Designing a minibinder against a Cytophagales antitoxin-domain protein

The target was a protein from Cytophagales containing an antitoxin Xre/MbcA/ParS-like toxin-binding domain.

Target sequence: MATISQPPAQGSSPASARRRVTQPAGPAKTAYQPQRATSFAIIEQAQKGVPTQQVDQLAELLGISFKEMAIVLQVAERTLHRFRSEGQLDQQTSERLLLLENLTAHGLLVFDGRAEALADWLRYPLRELKGQAPLQWLNTISGFSLVDDVLTRIEYGVYS

The design began as a 78-residue minibinder with five strands and a helix.

Starting sequence: MIELLKKEKNKYEYKLKFDDLEVFINIYGSDKRYFIFFKYKDKDGKPLTNVIMKFKRDTKNIEEVLAKAIEQYKELIQ

Structure prediction before any mutation:
């Protein structure tokens, strides 16, 4: 049980059809805005399957390529192309995408909504990550928790 | 010894040279804070000290922010 897994229930859902964020600026009515979710919500959404469109929305927000996203989601690029034509992710891929979305929501909070700063940070080699960038650790499930712990340290202190 | 490399709204990139060190600095501003990323490489090109600083946004004078960040950075690498 991670400290980030206990937000109170909120009335809004990230599953709404929202338009893609084109620039990190103040919130807009049509902008994609990742939201933190409880473990229960992540499990339920993964079991239903997530629309593949969210892969593209999240990749654009984080400034990562289709190839990099396939690595994070642990699927072949051909499989990810198939999911795009089908419109829906399977359960395992959905859960990884939702974990990435949850991490992104935390990262945006840490960087005051500046997606460019979060994107820069994801590629920024860190001593506490053995000289590798956060993005390089997101090819494992444990890596999401590892990277999220670093975000928490930045959130509550001077990072060194 | 400070060179501005790129300037956009609420985003600045600098190169800092002092002594034999060359450090790149990215600054991202929000309504509330500045986030400063220092990118430093050793003689082999490996990052030695990648430092992130958070400052409250109590000024729009980016040169003041940069000077404060560099002073703190120099203290860290001594």
């Amino acid at each position: 049980m991670a400290t980030i897994s206990q937000p109170p229930a909120q009335g809004s859902s990230p599953a709404s059809a929202r338009r893609r964020v084109t620039q990190p600026a103040g919130p807009a009515k049509t902008a994609y805005q990742p939201q933190r979710a409880t473990s229960f919500a992540i499990i339920e959404q993964a079991q239903k399957g997530v629309p593949t469109q969210q892969v593209d929305q999240l990749a654009e927000l984080l400034g990562i390529s289709f190839k990099e996203m396939a690595i994070v989601l642990q699927v072949a690029e051909r499989t990810l192309h198939r999911f795009r034509s089908e419109g829906q992710l399977d359960q395992q891929t959905s859960e990884r995408l939702l974990l990435l979305e949850n991490l992104t929501a935390h990262g945006l909070l840490v960087f005051d909504g500046r997606a460019e700063a979060l994107a820069d940070w994801l590629r920024y080699p860190l001593r506490e990550l053995k000289g590798q960038a956060p993005l390089q650790w997101l090819n494992t499930i444990s890596g999401f928790s590892l990277v999220d712990d670093v975000l928490t340290r930045i959130e509550y202190g001077v990072y060194s | 010894m400070i060179e501005l490399l790129k300037k956009e709204k609420n985003k600045y990139e600098y190169k800092l040279k002092f002594d034999d060190l060359e450090v790149f600095i990215n600054i991202y501003g929000s309504d509330k804070r500045y986030f400063i990323f220092f990118k430093y490489k050793d003689k082999d090109g490996k990052p030695l000290t990648n430092v992130i600083m958070k400052f409250k946004r109590d000024t729009k004078n980016i040169e003041e922010v940069l000077a404060k960040a560099i002073e703190q950075y120099k203290e860290l690498i001594q």

The site lay in the target's C-terminal portion. It included hydrophobic residues (Val110, Phe111, Ala117, Trp121, Ile154), acidic ones (Asp112, Glu116, Asp120), Arg114, and a loop running from Tyr124 to Arg127. All structures here, and every gain, loss or lack of change in binding, were computed rather than measured.

Each candidate added mutations to the best design so far, initially the starting sequence, and was compared with it. Mutations always refer to the binder, and residues numbered above 78 always belong to the target.

Candidate 1. With F37Y/K39R introduced, the binder's predicted affinity for the target fell sharply. Both positions lay on strand 4. Phe37 had packed against the target's Phe111, Ala117, Asp120, Trp121 and Tyr124; tyrosine kept only Phe111 and Tyr124, and hydrogen-bonded to the Ala117 backbone. Arg39 still rested on Tyr124 but lacked the lysine's salt bridge to Asp120, and the binder shifted. The added hydroxyl may have suited this largely nonpolar patch poorly, although the two mutations could not be separated.

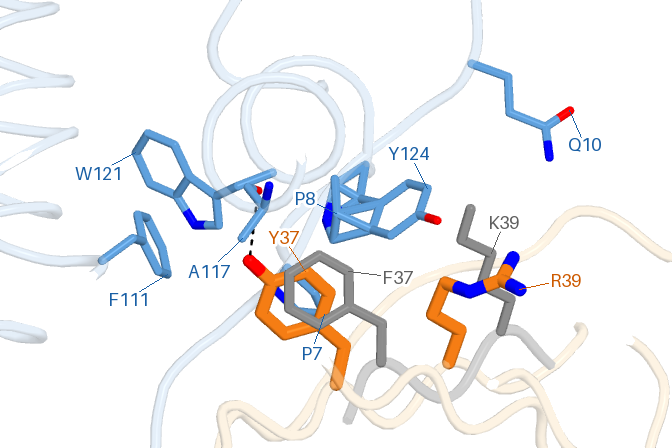
F37Y/K39R near the target's Phe111, Ala117, Trp121 and Tyr124, with old side chains in gray, new ones in orange and target residues in blue. Dashes in these pictures mark polar contacts in a single prediction; the description keeps to bonds found in a majority of the models.

Candidate 2. The binder bearing N26Q/K39M was predicted to perform like the best design so far. Asn26 on strand 3 and Lys39 both gave up their bonds to Asp120. Gln26 only grazed Tyr124, while Met39 kept the packing against it. In a shifted pose, the binder's Lys11 formed a salt bridge with Asp120, perhaps compensating. Neither mutation was kept.

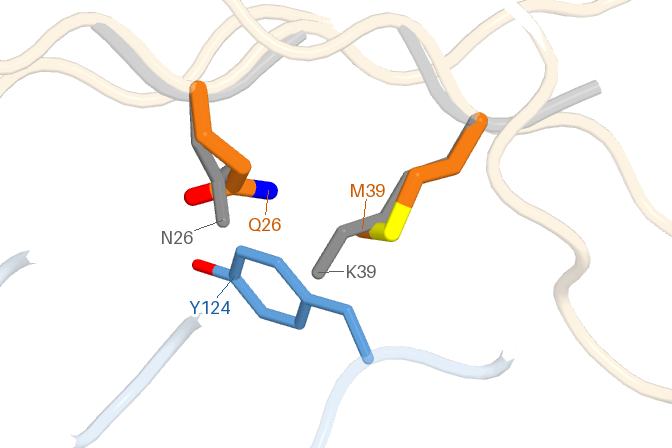
N26Q/K39M beside the target's Tyr124, with the old binder laid onto the new pose.

Candidate 3. For R33L, the binding outlook was likely negative. Arg33 on strand 4 had formed a salt bridge with Asp112, which leucine hardly reached. The binder's Lys32 picked up contacts with that aspartate, but these apparently did not replace a positive charge at position 33.

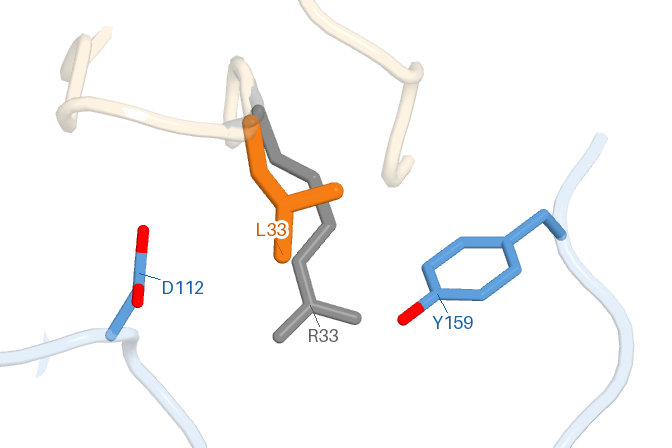
R33L near the target's Asp112 and Tyr159, with the old binder laid onto the new pose.

Candidate 4. With F35D/P47M introduced, predicted affinity dropped steeply. Phe35 on strand 4 had covered Val110, Phe111 and Asp112, and Pro47, in a loop, had rested on Pro125. The new complex could not be modelled with confidence, so its contacts were unknown. A carboxylate facing nonpolar residues and another acid was a plausible cause, though Met47 may have contributed.

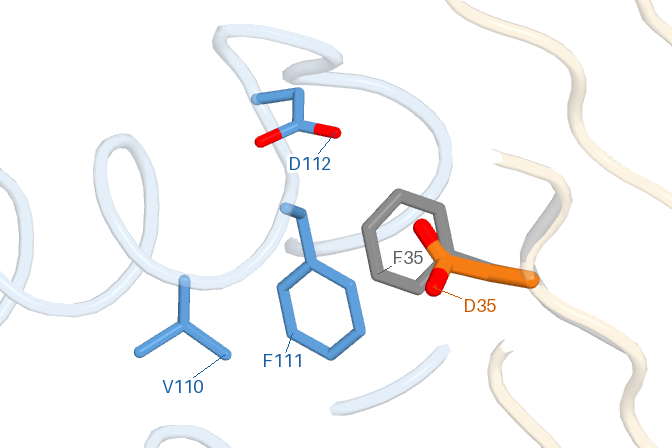
F35D by the target's Val110, Phe111 and Asp112, with the variant laid onto the earlier design's pose.

Candidate 5. The binder bearing R33N/F35H underperformed the best design so far in the prediction. Asn33 reduced the salt bridge with Asp112 to a hydrogen bond. His35 still packed against Phe111 but traded the phenylalanine's other packing for a hydrogen bond to the Val110 backbone. Losing the charge, the nonpolar coverage or both could explain the decline.

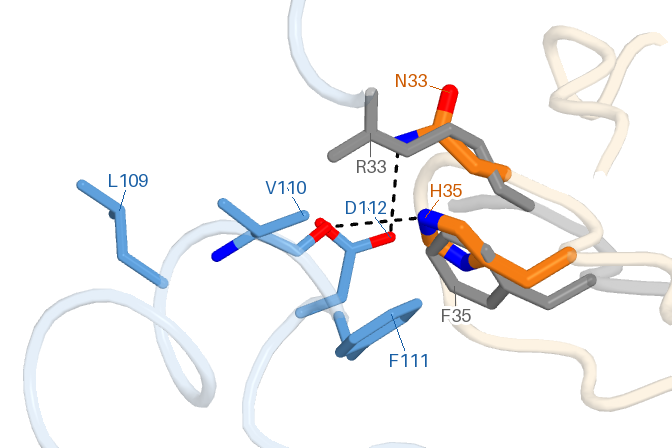
R33N/F35H beside the target's Leu109, Val110, Phe111 and Asp112.

Candidate 6. For F37K/L48I, the predicted binding outlook was strongly negative. No reliable pose emerged. Leu48 on strand 5 had merely brushed Arg127, whereas Phe37 had sat at the heart of the interface. Placing a charge against Phe111 and Trp121 was therefore the likelier problem, though it was not tested alone.

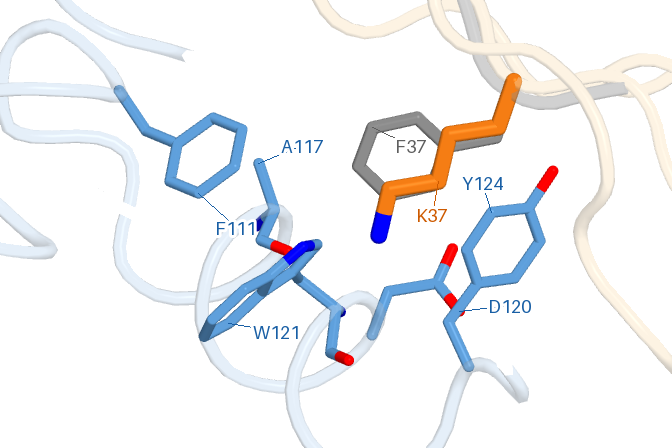
F37K among the target's Phe111, Ala117, Asp120, Trp121 and Tyr124, with the variant laid onto the earlier design's pose.

Candidate 7. With G29I/K56R introduced, predicted affinity rose. Position 29 on strand 3 made the same backbone hydrogen bond to Arg114 as before, and position 56 on strand 5 had no stable target contact as either lysine or arginine. These contacts did not explain the gain. Isoleucine favors strands far more than glycine does and may have steadied the sheet, but neither mutation could be credited alone. Both were carried forward.

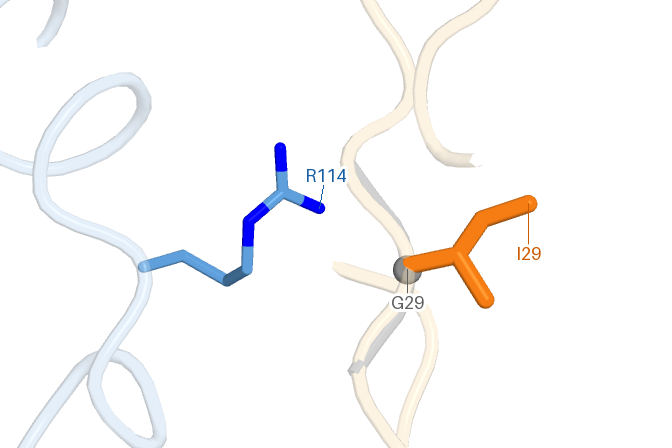
G29I next to the target's Arg114.

Candidate 8. The binder bearing F35W was predicted to underperform the best design so far. Tryptophan kept the packing against Val110 and Phe111, reached Ile154 and hydrogen-bonded to Asp112. However, the binder's Lys32 lost a salt bridge that it had by then formed with Asp112. The larger ring may have disturbed the arrangement around that aspartate, outweighing its added reach.

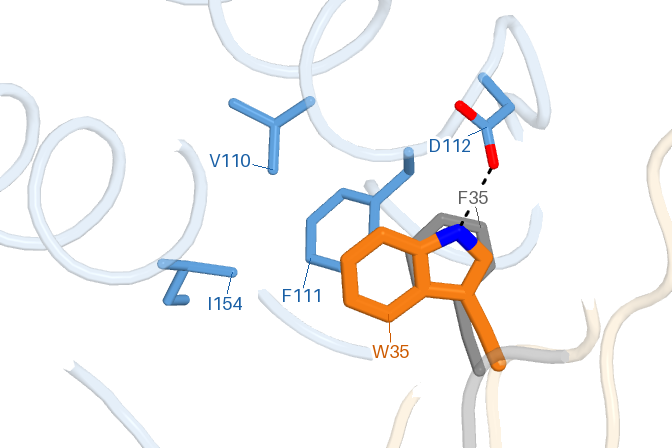
F35W among the target's Val110, Phe111, Asp112 and Ile154.

Candidate 9. For N50Q, the binding outlook was likely positive. Asn50 on strand 5 had packed against Tyr124 and hydrogen-bonded to the Pro125 backbone. Glutamine, one methylene longer, bonded to the backbones of Trp121 and Tyr124 and packed against both residues and Leu126, while its own backbone paired with that of Pro125. The binder's Thr49 also gained a hydrogen bond to the Arg127 backbone. The extra length probably let the amide reach backbone groups that asparagine could not. N50Q joined G29I/K56R in the best design so far.

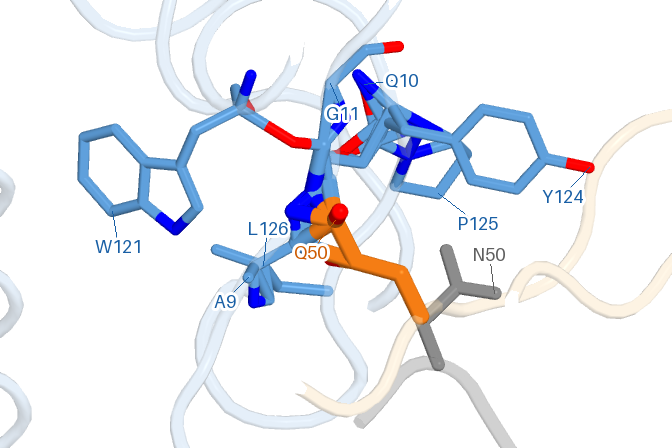
N50Q with the target's Trp121, Tyr124, Pro125 and Leu126, the old binder laid onto the new pose.

Candidate 10. With N26D/Y28L introduced, predicted affinity fell. Asn26 and Tyr28, both on strand 3, had each hydrogen-bonded to Asp120, and the tyrosine had also lain across Glu116, Ala117 and Asp120. Asp26 made no lasting contact, Leu28 packed only against Arg114, and the binder's Lys11 lost its salt bridge to Glu116. Neither replacement could readily donate a hydrogen bond to Asp120, which may explain part of the loss.

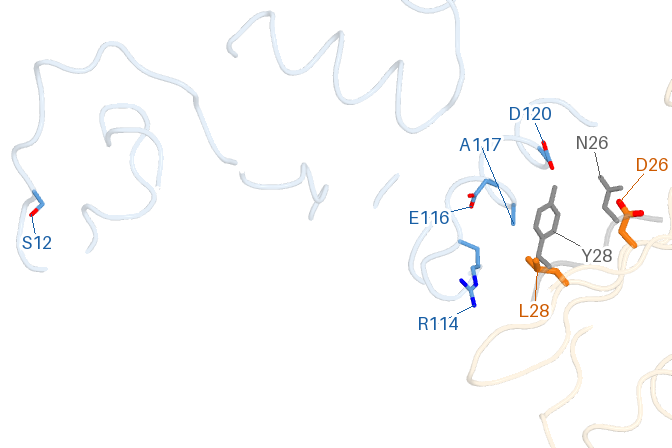
N26D/Y28L near the target's Arg114, Glu116, Ala117 and Asp120.

Candidate 11. The binder bearing E8R performed like the best design so far in the prediction. Glu8 on strand 1 had sat near the like-charged Glu116, and arginine turned that pairing into a salt bridge. Charge pairs exposed to water often contribute little, which may have applied here. The mutation was not retained.

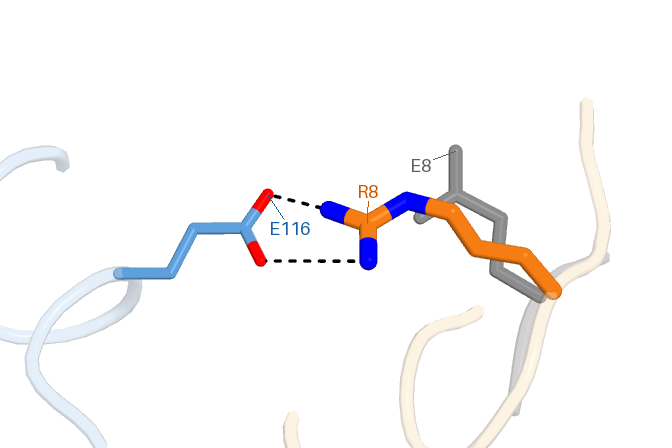
E8R beside the target's Glu116.

Candidate 12. For K39Y/R56L, the predicted binding outlook was strongly negative. Tyr39 packed against Tyr124 without the salt bridge to Asp120, and Leu56 lost the arginine's faint contact with Ser160. As the pose shifted, the binder's Asn26 and Phe37 left Asp120, and its Tyr40 lost a backbone hydrogen bond to Tyr124. Candidate 2 had tolerated losing the same salt bridge, so the bulky ring or the change at position 56 may have mattered more.

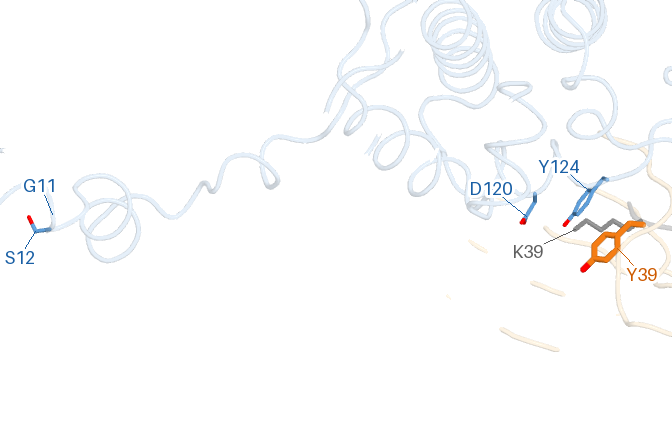
K39Y near the target's Asp120 and Tyr124.

Candidate 13. With Y28R introduced, predicted affinity fell sharply. Arginine still packed against Glu116 and Ala117 and formed a salt bridge with Asp120. Nearby, however, the binder's Asn10 lost its backbone hydrogen bond to Arg114, and its Lys11 stopped packing against Glu116. The flat, rigid tyrosine ring probably supported this part of the interface in a way that a flexible, charged chain could not.

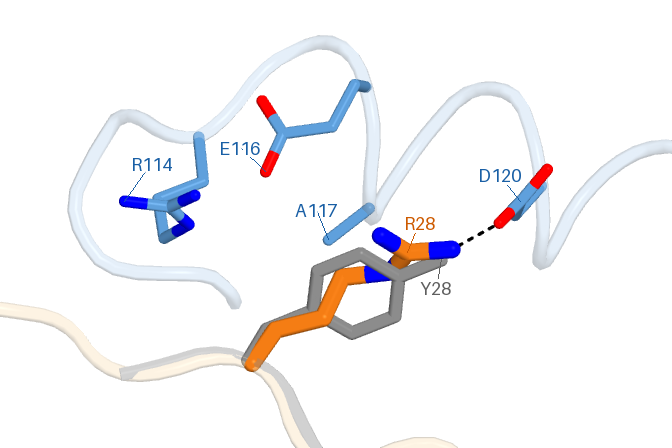
Y28R with the target's Arg114, Glu116, Ala117 and Asp120, the old binder laid onto the new pose.

Candidate 14. The binder bearing R33Y/P47F was predicted to underperform the best design so far. Tyr33 lay against Asp112 with no salt bridge. Phe47 met Gly131 instead of the proline's partners, Tyr124 and Pro125. The pose moved, breaking hydrogen bonds from the binder's Tyr40 and Thr49 to the target loop. The result fitted a preference for charge at position 33, though Phe47 could have shared responsibility.

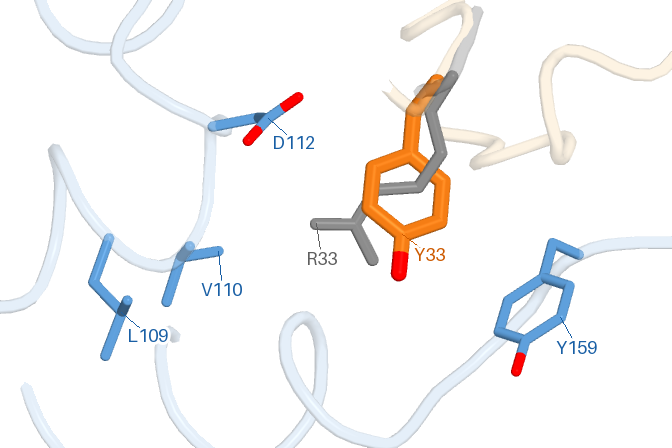
R33Y near the target's Leu109, Val110, Asp112 and Tyr159.

Candidate 15. For K54L/R56S, the binding outlook was likely negative. Lys54 on strand 5 had hydrogen-bonded to the backbones of Ile154 and Glu155, near the end of a target helix, where free carbonyls suit a positive charge. Leucine could not make those bonds and instead touched the target's Gln6 in a shifted pose. Ser56 made no persistent contact, and the binder's Phe35 came off Val110. Losing the lysine's bonds was a plausible but unisolated cause.

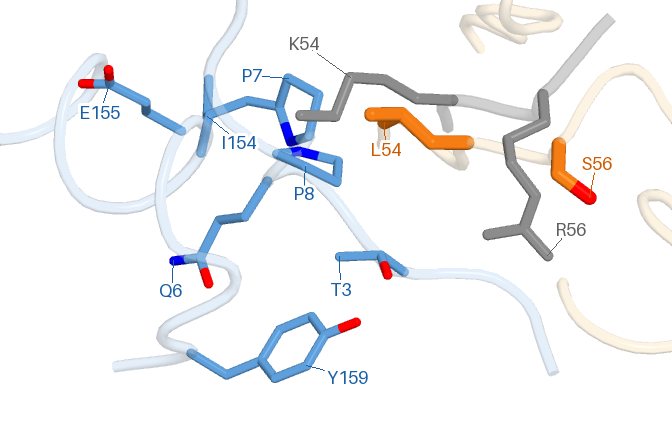
K54L/R56S near the target's Gln6, Ile154, Glu155 and Tyr159.

Candidate 16. With E8F/S30D introduced, predicted affinity dropped steeply. The model gave no trustworthy placement for the binder. Ser30, in a loop, had touched and hydrogen-bonded to Asp112, so an aspartate there would be expected to repel its former partner. Position 8 had accepted arginine, which cast suspicion on S30D without clearing the phenylalanine.

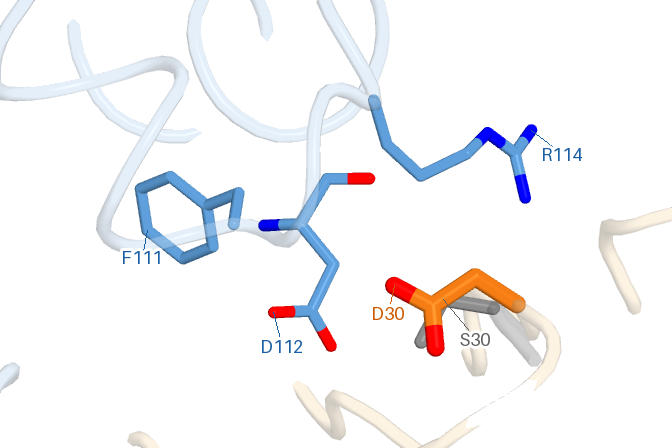
S30D by the target's Phe111, Asp112 and Arg114, with the variant laid onto the earlier design's pose.

Candidate 17. The binder bearing Y28K/R56H fell far short of the best design so far in the prediction. Lys28 formed salt bridges with Glu116 and Asp120 and touched Ala117, while His56 had no regular partner. The binder shifted, losing hydrogen bonds from its Asn10 to Arg114 and its Asn26 to Asp120. His56 may have contributed, but as with Y28R, salt bridges seemed a poor substitute for the ring.

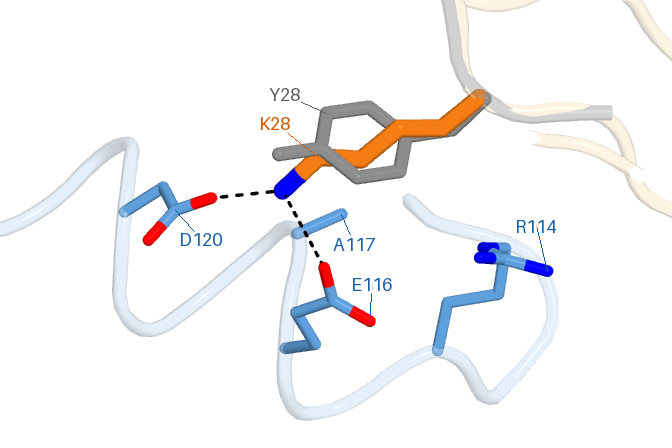
Y28K with the target's Arg114, Glu116, Ala117 and Asp120, the old binder laid onto the new pose.

Candidate 18. For L76I, the binding outlook was likely neutral. This position in the binder's helix had no sustained target contact before or after, so exchanging similar hydrophobic side chains presumably left the interface undisturbed. Leu76 stayed.

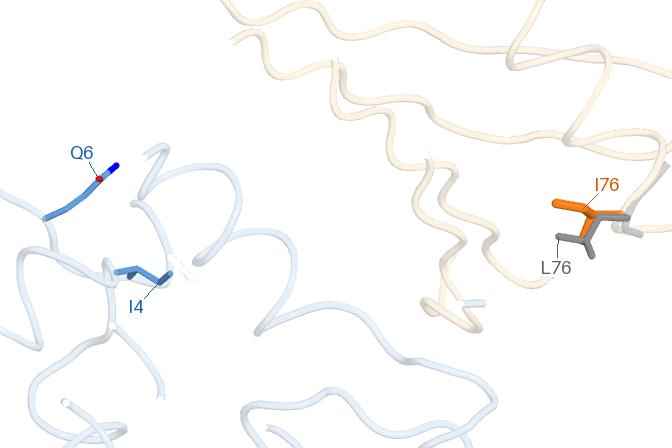
L76I with the target's Ile4 and Gln6.

Candidate 19. With F37L introduced, predicted affinity held steady. Leucine kept the packing against Asp120 and Trp121 but lost Phe111 and Ala117. The binder's Ile52 on strand 5 exchanged its contact with Trp121 for Phe111 and Ile154, perhaps making up the difference. Position 37 thus seemed to need nonpolar character more than an aromatic ring. The mutation was not adopted.

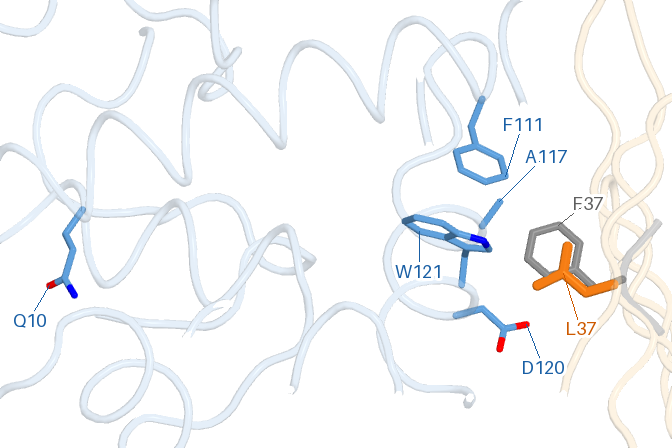
F37L among the target's Phe111, Ala117, Asp120 and Trp121.

The best design overall was candidate 9, carrying G29I/N50Q/K56R. It was predicted to bind far better than the starting design, and its interface was modelled with confidence.

Final sequence: MIELLKKEKNKYEYKLKFDDLEVFINIYISDKRYFIFFKYKDKDGKPLTQVIMKFRRDTKNIEEVLAKAIEQYKELIQ

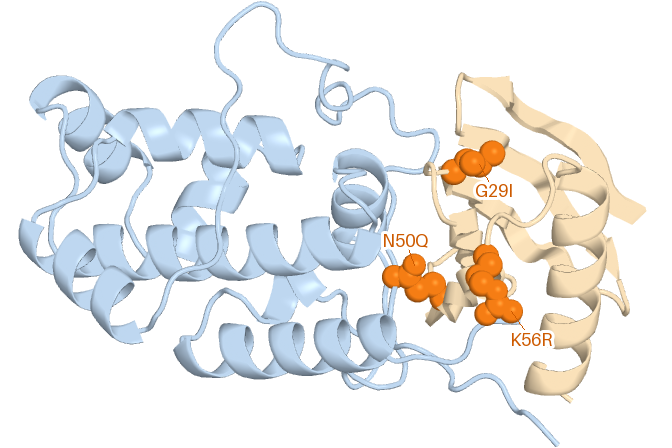
The final complex, with the target in pale blue, the binder in pale orange and the side chains changed by G29I/N50Q/K56R as orange spheres.

The predictions favored a nonpolar center on the binder, facing the target's Val110, Phe111, Ala117 and Trp121. Phenylalanine did best at position 35, where even tryptophan fared worse, while position 37 accepted phenylalanine or leucine. Every candidate with a polar or charged replacement at either position declined, although each carried a second mutation. Position 28 favored tyrosine, which both covered Glu116 and Ala117 and hydrogen-bonded to Asp120.

Around that center, the predictions favored well-placed hydrogen-bond donors: arginine at 33 for the target's Asp112, glutamine at 50 for the backbone of Trp121 and Tyr124, and, less certainly, serine at 30 for Asp112 and lysine at 54 for the backbone of Ile154 and Glu155. Ile29 and Arg56 helped as a pair, for reasons the contacts left open. Positions 8 and 76, and 26 and 39 together, tolerated some change without benefit.

The predictions argued against placing acids beside the target's Asp112 or Asp120, removing the positive charge at binder position 33, and trading the ring at position 28 for a basic side chain. A new salt bridge was not enough to improve a design, and it was a poor exchange for a side chain that already fitted the surface.